# An antibody Fv at the surface of streptococcal RecO

The starting design is an antibody Fv modelled against the DNA repair protein RecO from Streptococcus.

Target sequence: MQKTLELMEQGLDYEVLTNIFEIQILSRFGVSLNFHECRFCHRVGLPFDFSFTYSGVLCPEHYDKDERRSHLEPNIPYLLDQFQAVQFSELETISLKSELKKQLRKVIDQIYEEYVGIHLKSKKFIDSLGDWGEILKNKESK

Starting design: VH: EVQLQESGPSLVKPSQTLSLTCSVTGDSVTRNYWSWIRKFPGNKLEYMGYINGSGSTNYHPSLKSRISITRDTSKNQYYLQLNSVTTEDTATYYCASISSFVWGAGTTVTVSS VL: DIVLTQSPATLSVTPGDSVSLSCRASQSIFQLLHWYQQKSHESPRLLIKYASSRASGIPSRFSGSGSGTDFTLSINSVETEDFGMYFCQQFFDNLITFGGGTKLEIK

Predicted complex (target, then binder):
């Protein structure tokens, strides 16, 4: 939390930092998603796609397990895995293209709708975050 | 055992359209990410774009106005079209599966009057 | 765009030497960096994926390291079959980019 505030003050991309925080706090809502390894075979380092049905990623050998899988751009599941694992003290300058940020926003919003049952930026969600929720409210008003 | 093979003309005149075909065996063009990459004289590699399993495309910004990547799922092929070529488009063109890291053998295309 | 800067441009060595090739990204890309080898008249061959994971069938003398902006490909005890071009590639942003390459050549 406090390191995130320091990175924002250093002029790092607010949207990316927000997405990292949103992924990392999913556990506070009782949500555990596996972005690191295939849900069925547990292999890593493969071109994954995300499955809402199985709450995790599928490798190419298991894409057929979910015909309704997300069909994300290949870097999105990788980015979600990194966002889940990253330590804010180790972050360097990160810049993403607008289109990629829109795709991240869309999939993270859907994760919260499907697994948490709330809209991000709702009063209920912001109040549940404590200090971080205050930061998000202030950034939104600006 | 995924294999990719490029085919198409080796010589194209300036201002014409370059059209290449990639034939895929051992996987379906409706899965994974299917790309075109070119290598210029002097060993510089340039990513051109890809088509994903749902048919959506992503193009290098410098090529966006003149590139098209399409597929034919019944033939298990995907295609490159590059409009309005110049001599600077002379290169070896590769099709490649980015996600499985498999490349075709490449085909050299010369743009010359 | 994410720029990948490879150095040195050329590395002249004797078989048996150990070498390191550098790739630097213009911004953090976490570990989404791949290494390829390309010999004359051949298509590129994947060596290392995700900065440090050796691809299937790649000899253990090849290893990769790094995270963020600085990445290294190491070849322990270069063999005659290793001479050729080496490229790094990123897929962090929607736009894939390649480094300019390092030529590994016999001294």
């Amino acid at each position: 939390m406090q390191k995130t505030l320091e990175l924002m003050e250093q002029g790092l991309d607010y949207e990316v930092l927000t997405n990292i925080f949103e992924i990392q706090i999913l556990s506070r809502f009782g949500v555990s998603l596996n972005f690191h390894e295939c849900r069925f075979c547990h292999r890593v380092g493969l071109p994954f796609d995300f499955s809402f049905t199985y709450s995790g990623v599928l490798c190419p050998e298991h894409y057929d397990k979910d015909e309704r899988r997300s069909h994300l751009e290949p870097n999105i599941p990788y980015l979600l895995d990194q966002f889940q694992a990253v330590q804010f003290s180790e972050l360097e300058t990160i810049s993403l293209k607008s289109e990629l940020k829109k795709q991240l926003r869309k999939v993270i919003d859907q994760i919260y709708e499907e697994y948490v049952g709330i809209h991000l930026k709702s009063k209920k969600f912001i109040d549940s975050l404590g200090d971080w929720g205050e930061i998000l409210k202030n950034k939104e008003s600006k | 055992e995924v294999q990719l093979q490029e085919s198409g003309p080796s010589l194209v005149k300036p201002s014409q359209t370059l059209s290449l075909t990639c034939s895929v065996t051992g996987d379906s063009v409706t899965r994974n990410y299917w790309s075109w990459i070119r290598k210029f004289p002097g060993n510089k590699l340039e990513y051109m774009g890809y088509i994903n399993g749902s048919g959506s495309t992503n193009y290098h910004p410098s090529l966006k106005s003149r590139i098209s990547i399409t597929r034919d799922t019944s033939k298990n092929q995907y295609y490159l079209q590059l409009n309005s070529v110049t001599t600077e488009d002379t290169a070896t063109y590769y099709c490649a599966s980015i996600s499985s890291f498999v490349w075709g053998a490449g085909t050299t295309v010369t743009v010359s009057s | 765009d994410i720029v990948l800067t490879q150095s040195p441009a050329t590395l002249s060595v004797t078989p048996g030497d150990s070498v390191s090739l550098s790739c630097r990204a213009s911004q953090s890309i976490f570990q989404l960096l791949h290494w390829y080898q390309q010999k004359s008249h051949e298509s590129p061959r994947l060596l290392i994926k995700y900065a440090s994971s050796r691809a299937s069938g790649i000899p253990s003398r090849f290893s990769g390291s790094g995270s963020g902006t600085d990445f290294t490909l190491s070849i322990n005890s270069v063999e005659t079959e290793d001479f050729g071009m080496y490229f790094c590639q990123q897929f962090f942003d929607n736009l894939i980019t390649f480094g300019g390459g390092t030529k590994l050549e016999i001294k």

All structures here are computed, so every effect on binding is a prediction, not a measurement. Binder residues carry H: or L: for the heavy or light chain, while target residues have no prefix. Numbering runs sequentially along each chain and follows no antibody scheme.

The light chain lies across a target helix bearing N75, Y78, L79 and Q82, with L:F30 and L:F92 both touching L79 and the nearby loop residue I94. The heavy chain sets H:Y33 and H:Y50 against the stretch around E73, and H:R31 reaches the backbone of P60. Each mutant is built on and compared with the baseline, the best design so far.

## CDR-H2 and the H71 loop

With H:S54Y + L:K49E, computed binding goes down sharply. Originally H:S54 only grazes H71, and framework residue L:K49 hydrogen-bonds to the backbone of G45. Glutamate cannot replace lysine as a donor, and tyrosine may crowd the loop, but the mutant has no reliable pose and either edit could be responsible. Neither is kept.

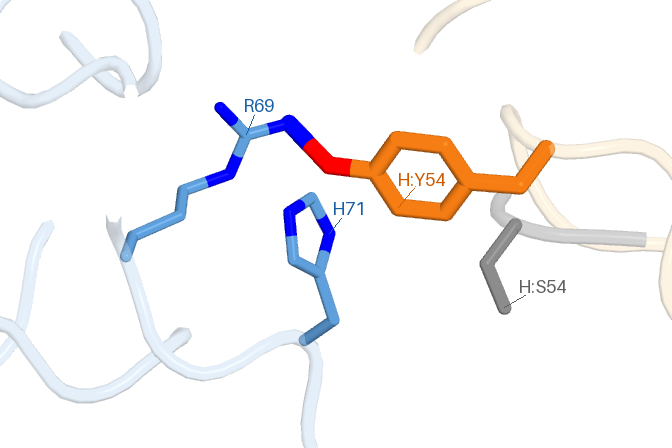
H:S54Y near R69 and H71, with the old side chain gray, the new one orange and target residues blue. Dashes in these pictures mark polar contacts in a single prediction; a bond that most other predictions lack is treated as absent in the text.

H:S54I is predicted to improve binding and becomes the baseline. Isoleucine rests against H71, which serine scarcely reaches, suggesting that a branched hydrocarbon suits the histidine ring. Elsewhere, L:Y50 gains packing and a hydrogen bond to the backbone at L46, while H:S99 leaves P47, so the benefit may not be wholly local.

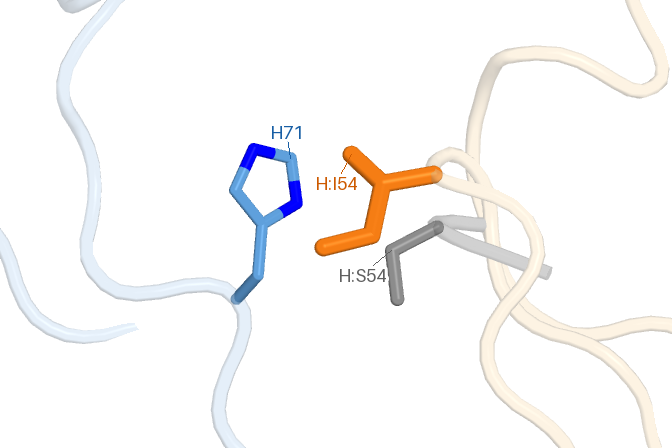
H:S54I beside target residue H71.

## The light chain along the N75–Q82 helix

H:N32Y + L:F92W is far inferior by the score and is discarded. In the baseline, H:N32 of CDR-H1 lies against Y63. L:F92 of CDR-L3 nestles among L79, I94 and L96, its backbone hydrogen-bonded to N75. Both replacements are larger, so crowding is plausible, although the mutant cannot be placed dependably enough to show where.

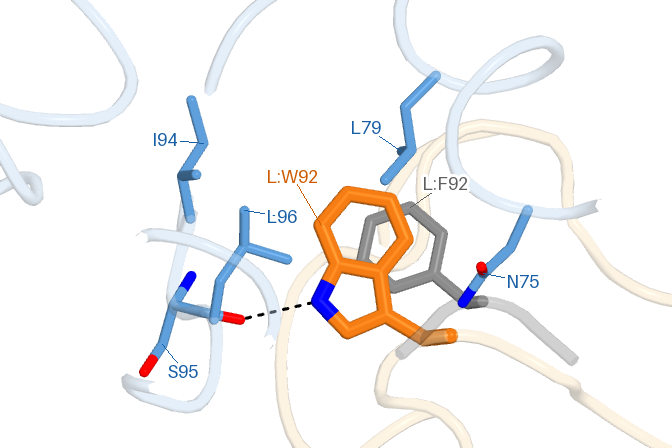
L:F92W with N75, L79, I94 and L96.

Predicted affinity is much lower for L:Q27N + L:D93I, and the baseline stands. L:Q27 in CDR-L1 touches S95 and hydrogen-bonds to its backbone, which the shorter asparagine might not reach. L:D93 bonds to N75 through its main chain; isoleucine could do so too, but its branching may alter CDR-L3. Without a trustworthy pose, both explanations remain tentative.

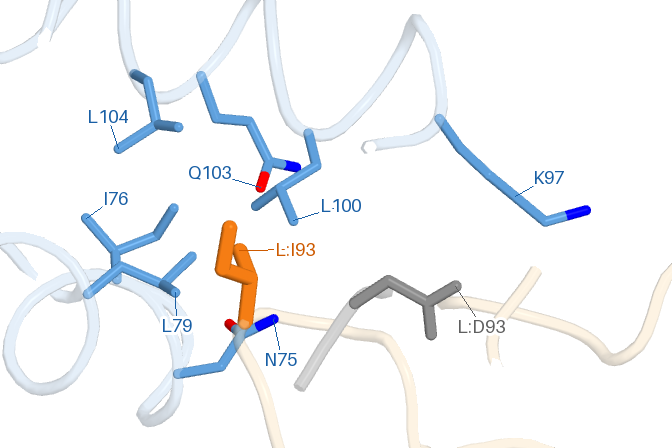
L:D93I laid onto the baseline pose near N75, K97 and L100.

L:F30D is predicted to impair binding severely and is dropped. The CDR-L1 phenylalanine contacts Y78, L79, Q82 and I94, a largely nonpolar patch between helix and loop. Aspartate yields no convincing complex, probably because it removes the ring and puts a charge where shedding water is costly.

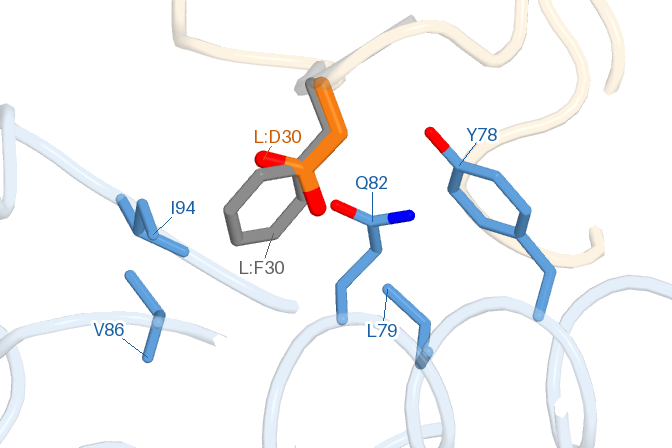
L:F30D overlaid on the baseline pose among Y78, L79, Q82 and I94.

Computed binding goes down steeply with L:Q31H + L:L32Y, so neither edit stays. Both original residues hydrogen-bond to Y78 through their backbones, and L:L32 also leans on it. Two new rings might displace this part of CDR-L1, but the mutant's placement is uncertain and their effects cannot be separated.

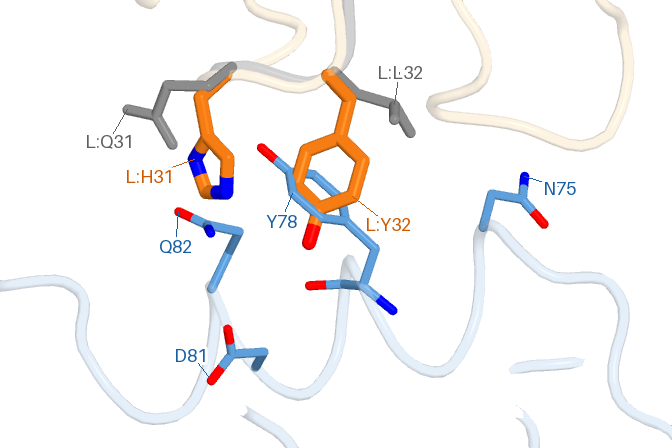
L:Q31H + L:L32Y laid onto the baseline pose beside N75, Y78, D81 and Q82.

L:F92Y has much lower predicted affinity and is set aside. It adds only a hydroxyl to the ring that meets L79, I94 and L96, yet no well-defined pose remains. These aliphatic neighbours probably offer the hydroxyl neither room nor a hydrogen-bond partner. Limited room would also fit the tryptophan mutant.

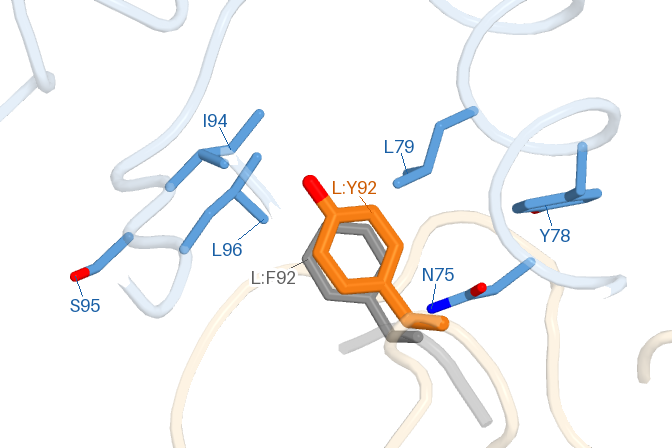
L:F92Y superimposed on the baseline pose with N75, L79, I94 and L96.

By the score, L:F30A is far inferior, and phenylalanine stays. A methyl group cannot span the patch formed by Y78, L79, Q82 and I94, and the model finds no reliable arrangement. Because alanine is uncharged, losing the ring may be enough to explain the aspartate result too.

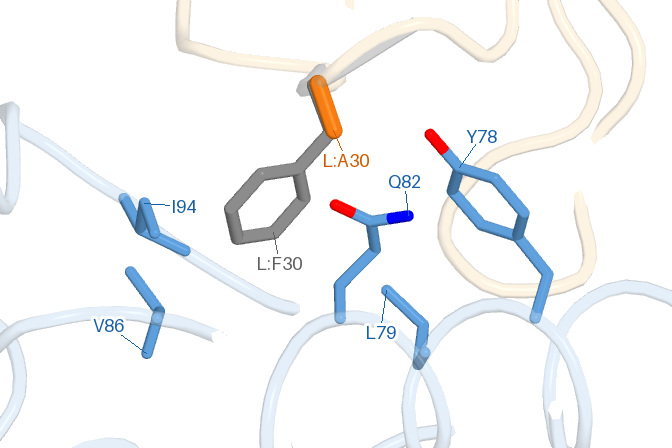
L:F30A placed on the baseline pose amid Y78, L79, Q82 and I94.

## Polar contacts around L46, P60 and E73

For L:Y50F, computed binding goes down, leaving the baseline in place. The CDR-L2 ring still meets G45 and Y78, but loses both its packing with L46 and its hydrogen bond to that residue's backbone. The hydroxyl seems to anchor this loop contact. L:F30 and L:Q31 also lose their hold on Y78, and new contacts, including L:F91 with Y78, apparently do not compensate.

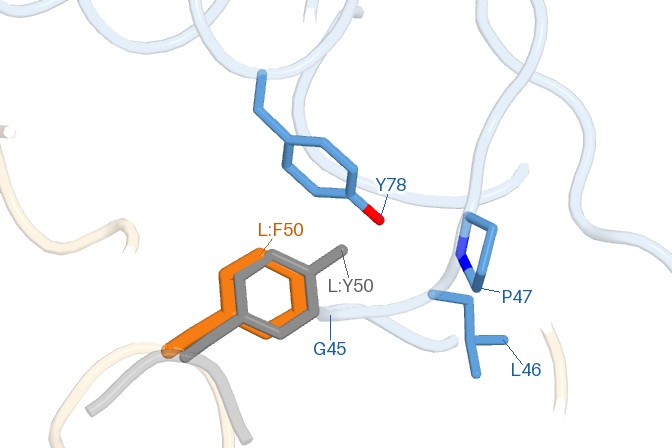
L:Y50F with G45, L46, P47 and Y78.

H:R31G + H:Y50E is predicted to impair binding greatly and is not retained. In the baseline, H:R31 of CDR-H1 bonds to the P60 backbone and forms a salt bridge with D64, while H:Y50 of CDR-H2 touches and hydrogen-bonds to E73. No dependable pose emerges. Glycine removes the arginine's reach and charge, and glutamate would probably repel E73; either could matter.

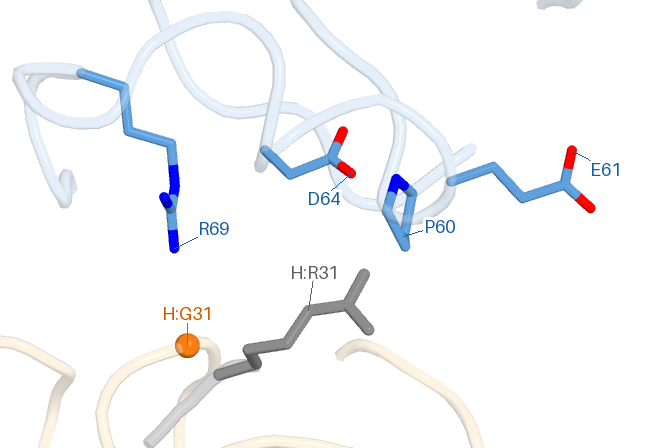
H:R31G near P60, E61, D64 and R69.

Predicted affinity is higher with L:Q31K + L:I96K, and both edits enter the baseline. L:K31 preserves the main-chain bond to Y78. In CDR-L3, L:I96 has no persistent target contact, whereas L:K96 forms a salt bridge with E73. That charge pair is a plausible source of the gain, though it is not tested alone. H:R31 also gains a backbone bond to R69 and H:Y33 settles against H71 and L72, while hydrogen bonds from L:L32 to Y78 and L:K49 to G45 disappear.

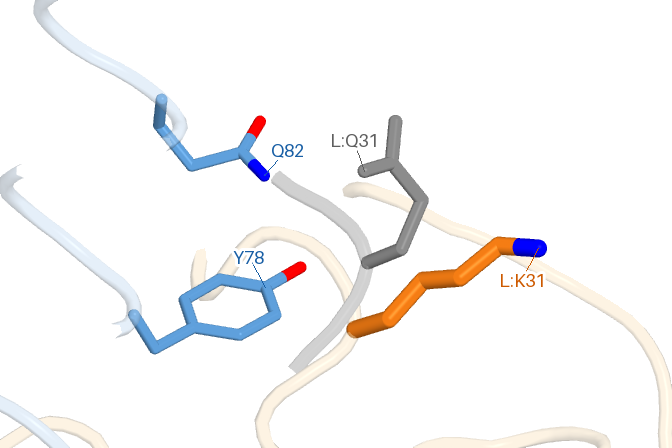
L:Q31K beside Y78 and Q82.

## The flanks near H71, E92 and Y63

H:I54K + L:S28T is inferior by the score and is not adopted. Lysine still lies against H71, but may suit the ring less well than compact, uncharged isoleucine. In CDR-L1, threonine trades the serine's hydrogen bond to E92 for packing against I94. Either exchange could account for the decline.

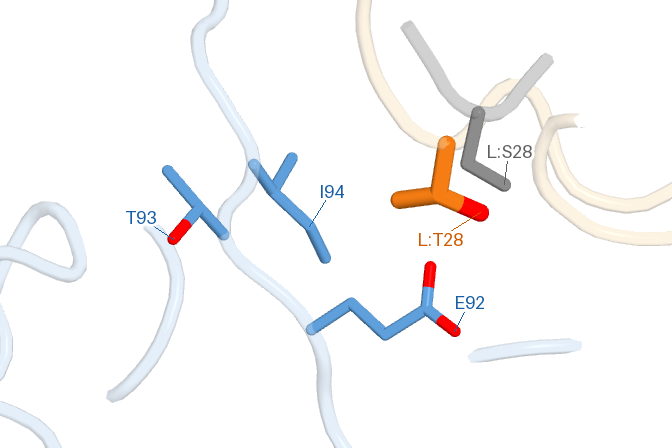
L:S28T with E92, T93 and I94.

Computed binding goes down with H:I54H + H:S99G, so the baseline holds. Histidine keeps the H71 contact and adds a hydrogen bond to R69. In CDR-H3, glycine gives up the serine's hydrogen bond and packing with Y63 and only brushes L46 and P47. The Fv shifts, gaining contacts with P47 and P60, but H:R31 loses its bonds to P60, D64 and R69. These polar losses may outweigh the additions.

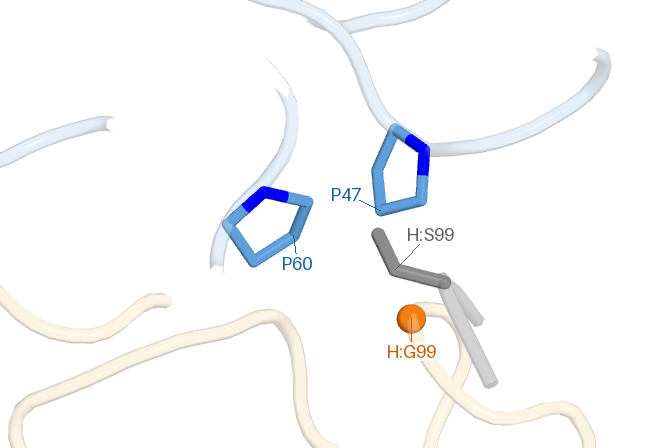
H:S99G near P47 and P60, with the baseline binder laid onto the mutant's pose.

## The nonpolar surface around L79

L:F92L + L:L95P is superior by the score, and both edits are carried forward. Leucine retains the backbone bond to N75 and the packing with L79 and L96, though not the phenylalanine's contact with L100 in the preceding baseline. Binder position 95 merely skims K97 before and after. New contacts join L:D93 to the K97 backbone, L:F91 to E73 and H:S99 to P60. The edited residues' own contacts do not explain the gain; leucine may fit more easily, or proline may steady CDR-L3.

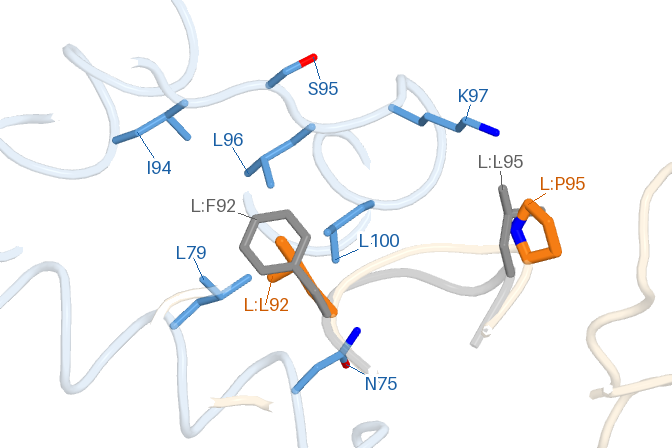
L:F92L + L:L95P with N75, L79, L96, K97 and L100.

Predicted affinity is lower for H:S99Y + L:F30W, and the pair is left out. Tyrosine exchanges the serine's contacts with P60 and Y63 for P47, E73 and P74, including a hydrogen bond to E73. Tryptophan keeps the phenylalanine's partners and adds F83. However, packing is lost between H:R31 and D64, H:Y33 and H71, and H:I98 and P74, suggesting that the added bulk unsettles the heavy chain's fit.

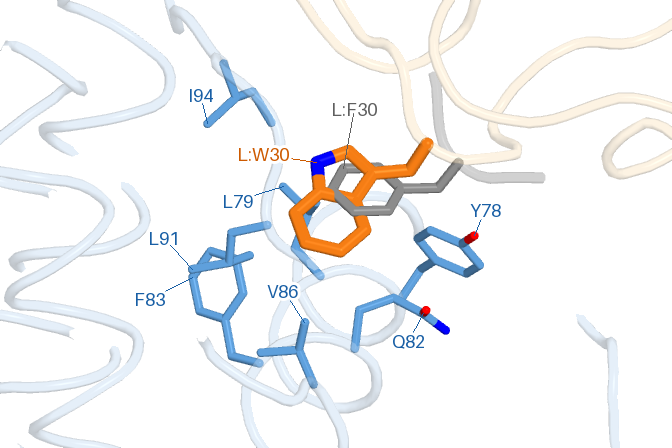
L:F30W among Y78, L79, Q82, F83 and I94.

## The whole interface

The best design overall carries H:S54I + L:Q31K + L:F92L + L:L95P + L:I96K. It is far superior to the start by the score, and its interface is modelled with confidence.

Final design: VH: EVQLQESGPSLVKPSQTLSLTCSVTGDSVTRNYWSWIRKFPGNKLEYMGYINGIGSTNYHPSLKSRISITRDTSKNQYYLQLNSVTTEDTATYYCASISSFVWGAGTTVTVSS VL: DIVLTQSPATLSVTPGDSVSLSCRASQSIFKLLHWYQQKSHESPRLLIKYASSRASGIPSRFSGSGSGTDFTLSINSVETEDFGMYFCQQFLDNPKTFGGGTKLEIK

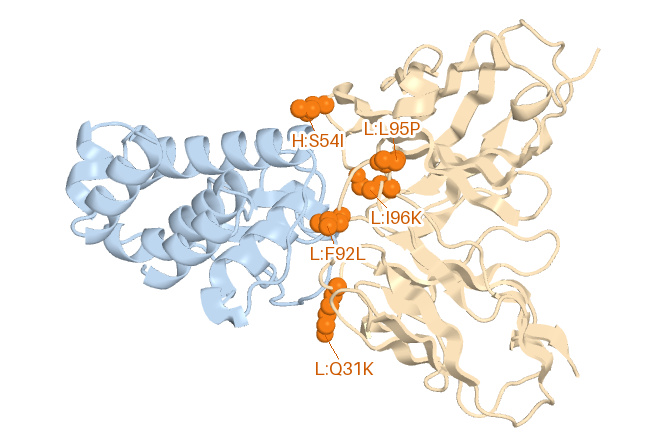
The whole final complex, with the target pale blue, the binder pale orange and side chains that differ from the start as orange spheres.

Around L79, the predictions favor well-fitted nonpolar side chains: phenylalanine at L:30, and leucine at L:92 together with proline at L:95. Phenylalanine also serves at L:92. Beside H71 they prefer isoleucine to serine at H:54, and at L:50 they prefer tyrosine, whose hydroxyl can reach the L46 backbone.

At the target's acidic residues, the favored models supply donors and positive charge: arginine at H:31 for D64, and tyrosine at H:50 with lysine at L:96 for E73. These preferences rest on paired edits and are less certain, as is the value of L:K31.

The predictions argue most clearly against a small or acidic residue at L:30, a ring hydroxyl at L:92 and removal of the hydroxyl at L:50. They also disfavor combinations that gain local contacts while loosening those of H:R31.